The starting design is a nanobody that sits against several strands and the adjoining loops of its target, a bacterial six-bladed beta-propeller.

Target sequence: MGTAPGEFRTPHALAFDSQGRLFVADRGNVRIQIFQQDGIFVTEWKHFGRLSGIFIDANDVLYAADSESSATSNPGWQRGIRIGSAVTCHIFSFIPDPAVNPGGTSAAEGVAADMHGNVYGAEVGPRQIVKYVRND

Starting nanobody: QVQLAETGGGLVQPGGARTLSCAASESISRFYSTGWYRQAPGKPRELVAEISSGGKTTYGDSLKGRFTISRDNAANTVNLQMNNLAPEDTALYYCNAIWKNEIFSAHYWGQGTQVTVSS

A model of the two together, with the target as the first chain:
Amino acid sequence: MGTAPGEFRTPHALAFDSQGRLFVADRGNVRIQIFQQDGIFVTEWKHFGRLSGIFIDANDVLYAADSESSATSNPGWQRGIRIGSAVTCHIFSFIPDPAVNPGGTSAAEGVAADMHGNVYGAEVGPRQIVKYVRND
Amino acid sequence: QVQLAETGGGLVQPGGARTLSCAASESISRFYSTGWYRQAPGKPRELVAEISSGGKTTYGDSLKGRFTISRDNAANTVNLQMNNLAPEDTALYYCNAIWKNEIFSAHYWGQGTQVTVSS
Repeated sequence: MGTAPGEFRTPHALAFDSQGRLFVADRGNVRIQIFQQDGIFVTEWKHFGRLSGIFIDANDVLYAADSESSATSNPGWQRGIRIGSAVTCHIFSFIPDPAVNPGGTSAAEGVAADMHGNVYGAEVGPRQIVKYVRND
Repeated sequence: QVQLAETGGGLVQPGGARTLSCAASESISRFYSTGWYRQAPGKPRELVAEISSGGKTTYGDSLKGRFTISRDNAANTVNLQMNNLAPEDTALYYCNAIWKNEIFSAHYWGQGTQVTVSS
């Protein structure tokens, strides 16, 4: 357990991009670590939140679910699903948790997207699946 | 966390009345709209009534003015008054809230409350 490249704290989710790079939600360290499949460290990204889930679609769009940020575990960060490029790390969309003062786990832990751009969140606390449909 | 809880279901005689209530865990004014849907066995879920955050109401086509939706801001509830109930109104009634921002919208659902109109 540690913070160096290839060290982890409560790693929680995995995804591959279209180039075969492995993205790891290193949740306890509030980062994504990126590796080649042979284990060589590529880089880390710290701007997607404290992640319980990640998903990368066929267009290399990264969906990052933060269900547990709080005053104690990631101060100053709003829970929700951040959507960005798996290539550039640019975040271009955010689905915030609509709860004002969430306790425990309130937003999606699991996240997926379909080919039409709909986003699905699995919410462990409320025990529900929420479908976010793109507006016209 | 967004949770919706329905109350007021049960057995009712034809011609009777019933009020359903939906309590929300978040302020109802934070949603684009809130309302009621129903689903009878073997049928698709259908809109019963909807009230926007600004108070505008919309009703499903098949209800013939028998149902009224209202919002109680003090109780943070959305209520459905159902009058002159018939066996065709037998269904599972769901509270619904629509969250919306510029890019996405989502439906949040309650567990449903059964209304059964006896023959």

Residues are numbered sequentially along each chain, not by an antibody scheme. All structures and changes in binding described here are computed, not measured.

The binder's CDR3 supplies most of the interface. Its Phe104 lies among target Ile83, Ile95, Val119 and Tyr132 to Arg134, while the neighbouring backbone hydrogen bonds to target Val133 and Asn135. In CDR1, Glu26 and Arg30 meet the target loop from Pro98 to Val100, and the binder's amino terminus rests near target Pro126. Each mutant is compared with the parent sequence, meaning the best design so far.

Carrying p.Phe104Trp, the binder is predicted to bind better than the starting design. Tryptophan keeps the contacts of phenylalanine and adds a hydrogen bond to target Ser93. The indole probably suits this site because it offers a broad nonpolar face with a donor at its edge. Elsewhere, binder Glu26, Ile103 and Ser105 gain contacts, while binder Tyr108 loses its hydrogen bond to target Tyr132. This mutant becomes the parent sequence.

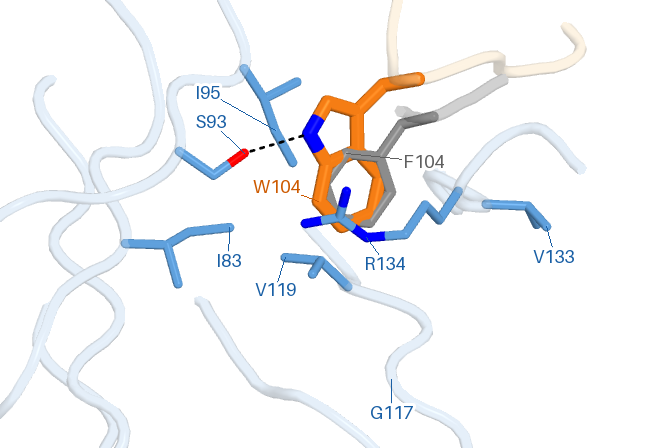
The p.Phe104Trp swap, with the old side chain gray, the new one orange and target residues, including Ile83, Ser93 and Ile95, blue. In every panel, a dashed line is a polar contact in that particular model; the discussion ignores those that don't recur across predictions.

The p.Trp104Gln variant is modelled as a far weaker binder than the parent sequence. No reliable pose emerges, so its contacts cannot be compared. Glutamine can donate a hydrogen bond, but its polar amide is presumably a poor replacement for a ring among the target's isoleucines and valines.

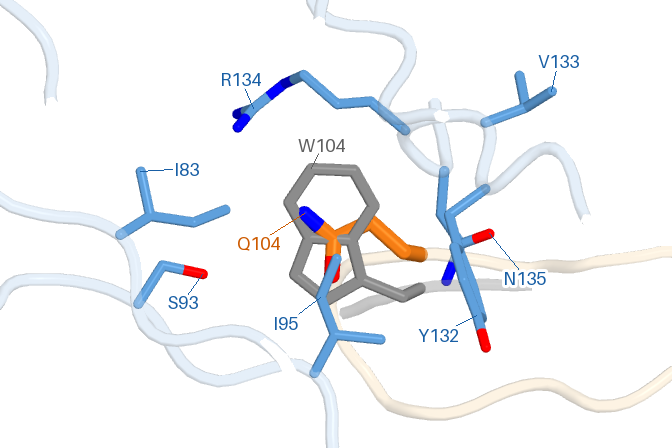
The p.Trp104Gln swap beside target Ile83, Ser93, Ile95 and Tyr132.

Introducing p.Trp104Val decreases the predicted affinity. Valine still touches target Ile95, Tyr132 and Val133, but no longer reaches Ile83, Val119 or Arg134 and cannot bond to Ser93. Nonpolar character alone appears insufficient here, and Trp104 stays.

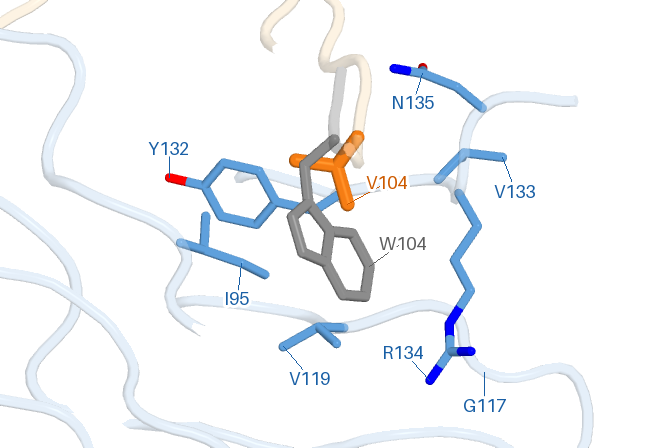
The p.Trp104Val swap with target Ile95, Val119, Tyr132 and Val133.

If CDR3 is edited by p.Lys100Tyr, the binder is expected to bind less strongly. Tyrosine rests against target Asn135 just as lysine does, so the ring finds no new partner. A backbone hydrogen bond to that asparagine is gained at binder Trp104 and lost at Glu102, and binder Glu26 and Ile103 lose some packing. These indirect changes may account for the decline. Lys100 is retained.

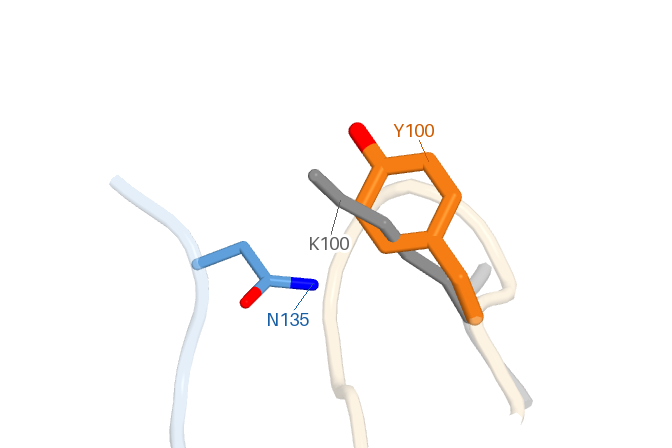
The p.Lys100Tyr swap next to target Asn135.

With p.Trp99Tyr, also in CDR3, the binder is predicted to hold the target more firmly. Tryptophan touches target Ile95, Pro96, Pro98 and Tyr132, whereas tyrosine keeps only Pro98, and some contacts elsewhere disappear too. However, binder His107 now pairs its backbone with target Lys131 and lies against Lys131 and Val133. The smaller ring may let CDR3 settle along this strand, so that the benefit arises away from the swap itself. The parent sequence now carries Tyr99 and Trp104.

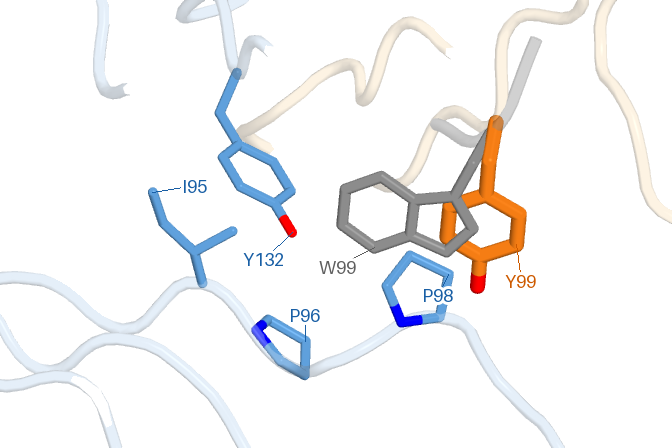
The p.Trp99Tyr swap among target Ile95, Pro96, Pro98 and Tyr132.

Carrying p.Ser105Tyr, the binder is impaired in predicted binding relative to this new parent. Both residues pair their backbone with target Val133, but serine's hydrogen bonds to target Asn135 give way to packing along Val133 to Asn135. Although binder Tyr108 regains its bond to target Tyr132, a small polar residue seems the better fit at this point in CDR3, and Ser105 stays.

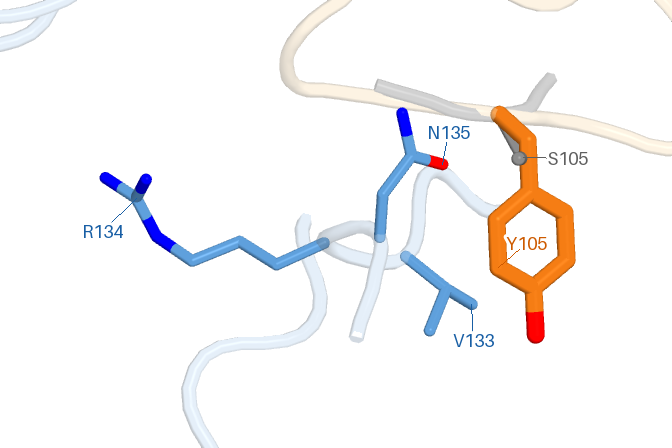
The p.Ser105Tyr swap alongside target Val133, Arg134 and Asn135.

The p.Glu26Lys variant, altered in CDR1, is computed to be a weaker binder than the parent sequence. Glutamate lies against target Ala99 and Val100 and hydrogen bonds to the backbone of Val100, whereas lysine only grazes Pro98. Binder Arg30 also loses its hold on this loop. A likely cause is that the lysine side chain cannot accept a hydrogen bond from a backbone amide. The swap is dropped.

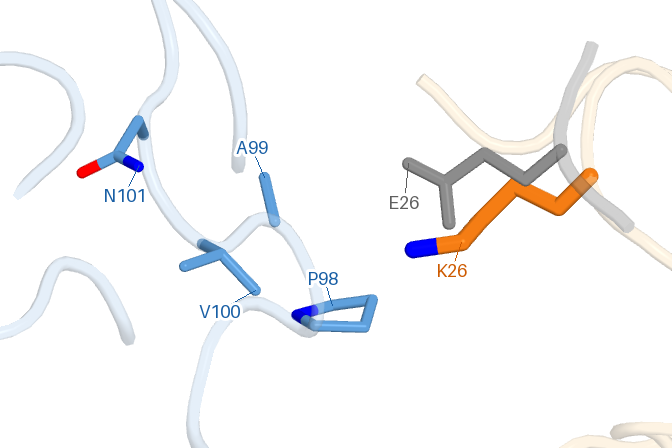
The p.Glu26Lys swap at the target loop from Pro98 to Asn101.

Introducing p.Trp104His greatly decreases the predicted affinity. The mutant cannot be placed on the target with confidence, so any explanation rests on chemistry. Histidine is aromatic and can donate a hydrogen bond, but it is smaller and more polar than tryptophan and probably covers the nonpolar patch poorly.

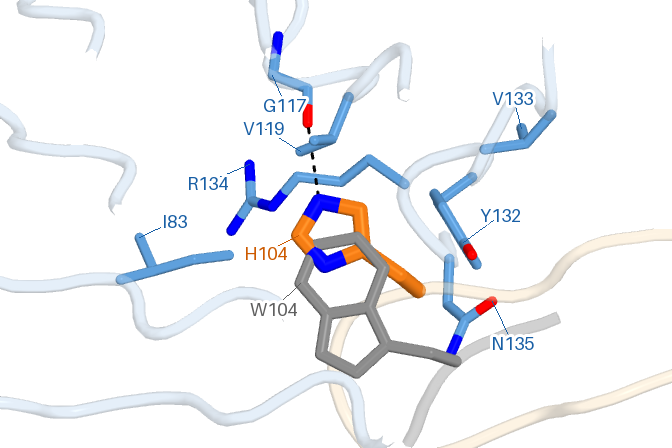
The p.Trp104His swap with target Ile83, Val119, Tyr132 and Arg134.

If the end of CDR3 is edited by p.Tyr108Met, the binder is expected to bind much less strongly. Tyrosine spans target Pro98 and Val130, while methionine touches only Val130. Binder Val2 picks up contact with Pro98, but binder Gln3 loses its hydrogen bond to the backbone of target Pro126. The rigid ring may both bridge loop and strand and help position the binder's amino terminus. Tyr108 is kept.

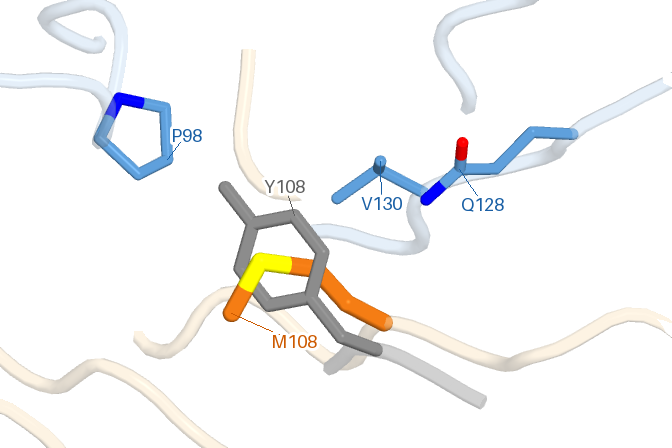
The p.Tyr108Met swap near target Pro98, Gln128 and Val130.

With p.Trp104Glu, the binder is predicted to hold the target far less firmly. There is no dependable pose from which to read new contacts. Occupying tryptophan's place would mean stripping water from a carboxylate and setting it among nonpolar side chains, which is likely to be costly.

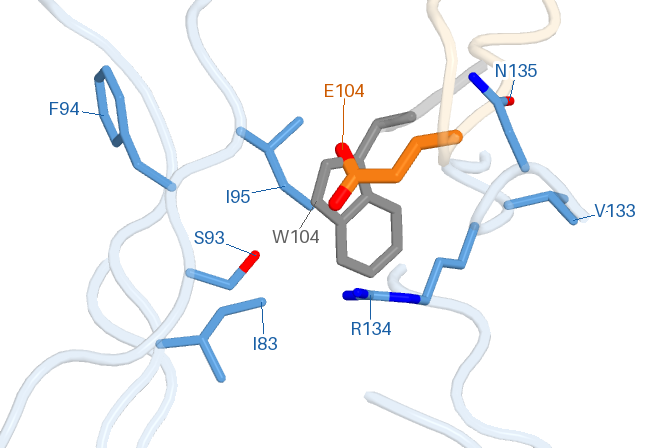
The p.Trp104Glu mutant laid onto the parent's pose, with target Ile83, Ser93, Ile95 and Arg134.

Carrying p.Trp104Ser, the binder is severely impaired in modelled binding, and its position on the target is again uncertain. Serine has a hydroxyl for hydrogen bonding, but it would presumably leave bare most of the surface that the indole covers.

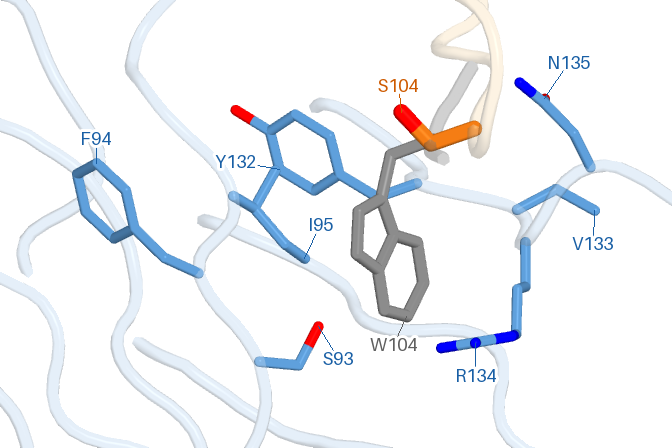
The p.Trp104Ser mutant superimposed on the parent's pose, with target Ser93, Phe94, Ile95 and Tyr132.

The p.Ile103Asn variant is predicted to be a weaker binder than the parent sequence. The backbone hydrogen bond from this CDR3 position to target Asn135 survives, but contact with target Arg134 is lost, as is the packing of binder Glu26 against target Val100. Isoleucine probably offers the long arginine side chain a better surface to lie on than a short amide does, and it is retained.

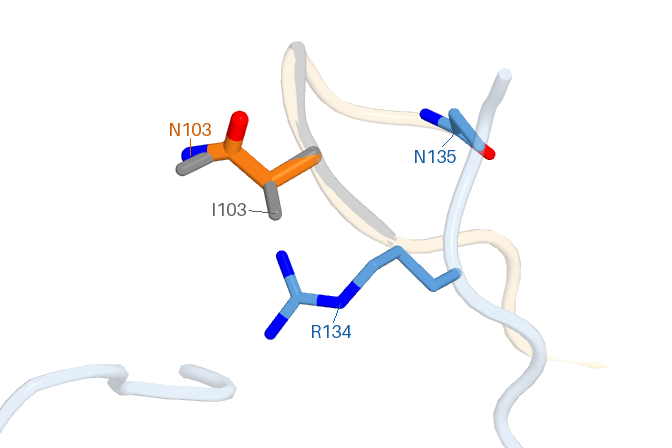
The p.Ile103Asn swap beside target Arg134 and Asn135.

Introducing p.Tyr108Thr sharply decreases the computed affinity. Threonine gives up target Pro98 and merely brushes Gln128 and Val130. As with methionine, the bond from binder Gln3 to target Pro126 disappears. Neither a flexible nonpolar chain nor a short hydroxyl-bearing one replaces tyrosine, which suggests that the ring's reach and shape matter.

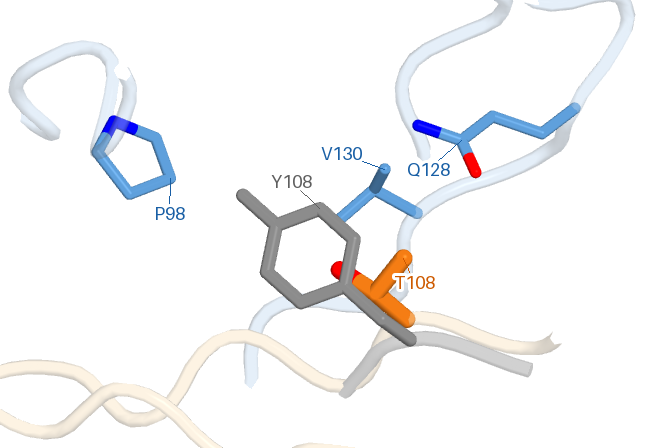
The p.Tyr108Thr swap with target Pro98, Gln128 and Val130.

If the binder is edited by p.Trp104Leu, it is expected to bind far less strongly. Leucine is nonpolar, yet it yields no trustworthy pose, consistent with a need for tryptophan's broad, flat surface. The contacts do not explain why the smaller valine suffers less, and the two swaps are made in different parent sequences.

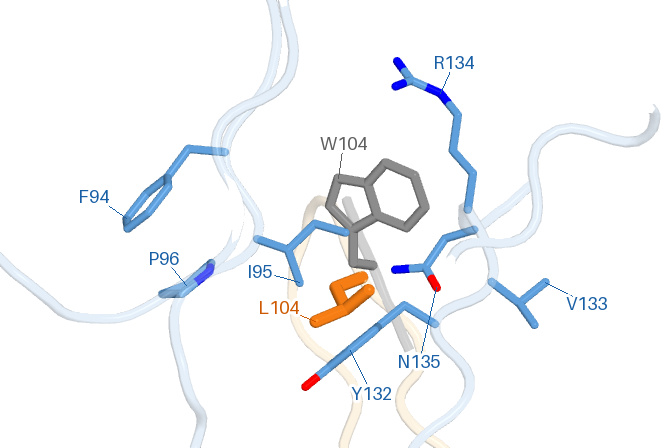
The p.Trp104Leu mutant laid onto the parent's pose, with target Ile95, Pro96, Tyr132 and Val133.

With p.Glu26Ile, the binder is modelled as holding the target much less firmly. Isoleucine lies against target Pro98 and Ala99 but loses both the packing and the hydrogen bond at Val100. Farther away, binder Gln3 and His107 lose their bonds to the target backbone. Taken with the lysine mutant, this suggests that an acceptor at position 26 anchors CDR1 in a way that packing cannot. The parent sequence is unchanged.

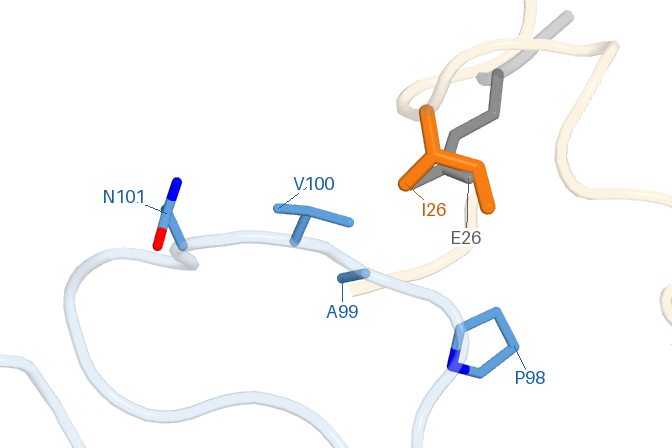
The p.Glu26Ile swap beside target Pro98, Ala99, Val100 and Asn101.

The best design overall is p.Trp99Tyr + p.Phe104Trp. It is predicted to bind far better than the starting nanobody, although its interface is modelled with only moderate confidence.

Final sequence: QVQLAETGGGLVQPGGARTLSCAASESISRFYSTGWYRQAPGKPRELVAEISSGGKTTYGDSLKGRFTISRDNAANTVNLQMNNLAPEDTALYYCNAIYKNEIWSAHYWGQGTQVTVSS

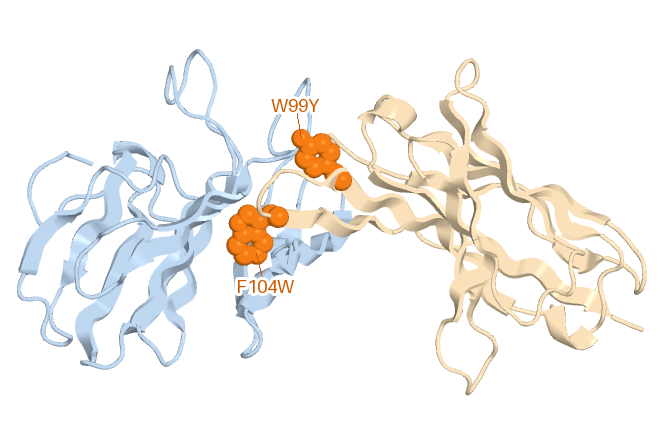
The whole final complex, with the target pale blue, the binder pale orange and the side chains of p.Trp99Tyr + p.Phe104Trp as orange spheres.

Against this target, the predictions favor a CDR3 that pairs its backbone with the stretch from Lys131 to Asn135 and sets a large aromatic residue against Ile83, Ile95 and Val119. Tryptophan at binder position 104 does this best among the residues tried, and also reaches target Ser93. Around it, the preferred binder residues are tyrosine at 108 to span target Pro98 and Val130, nonpolar isoleucine at 103 against target Arg134, small polar serine at 105 for target Asn135, and tyrosine over tryptophan at 99. In CDR1, they favor glutamate at 26 as an acceptor for the backbone of target Val100. They argue against smaller aliphatic, polar or charged residues at binder position 104, removing the ring at 108 or the acceptor at 26, and adding a bulky tyrosine at 100 or 105.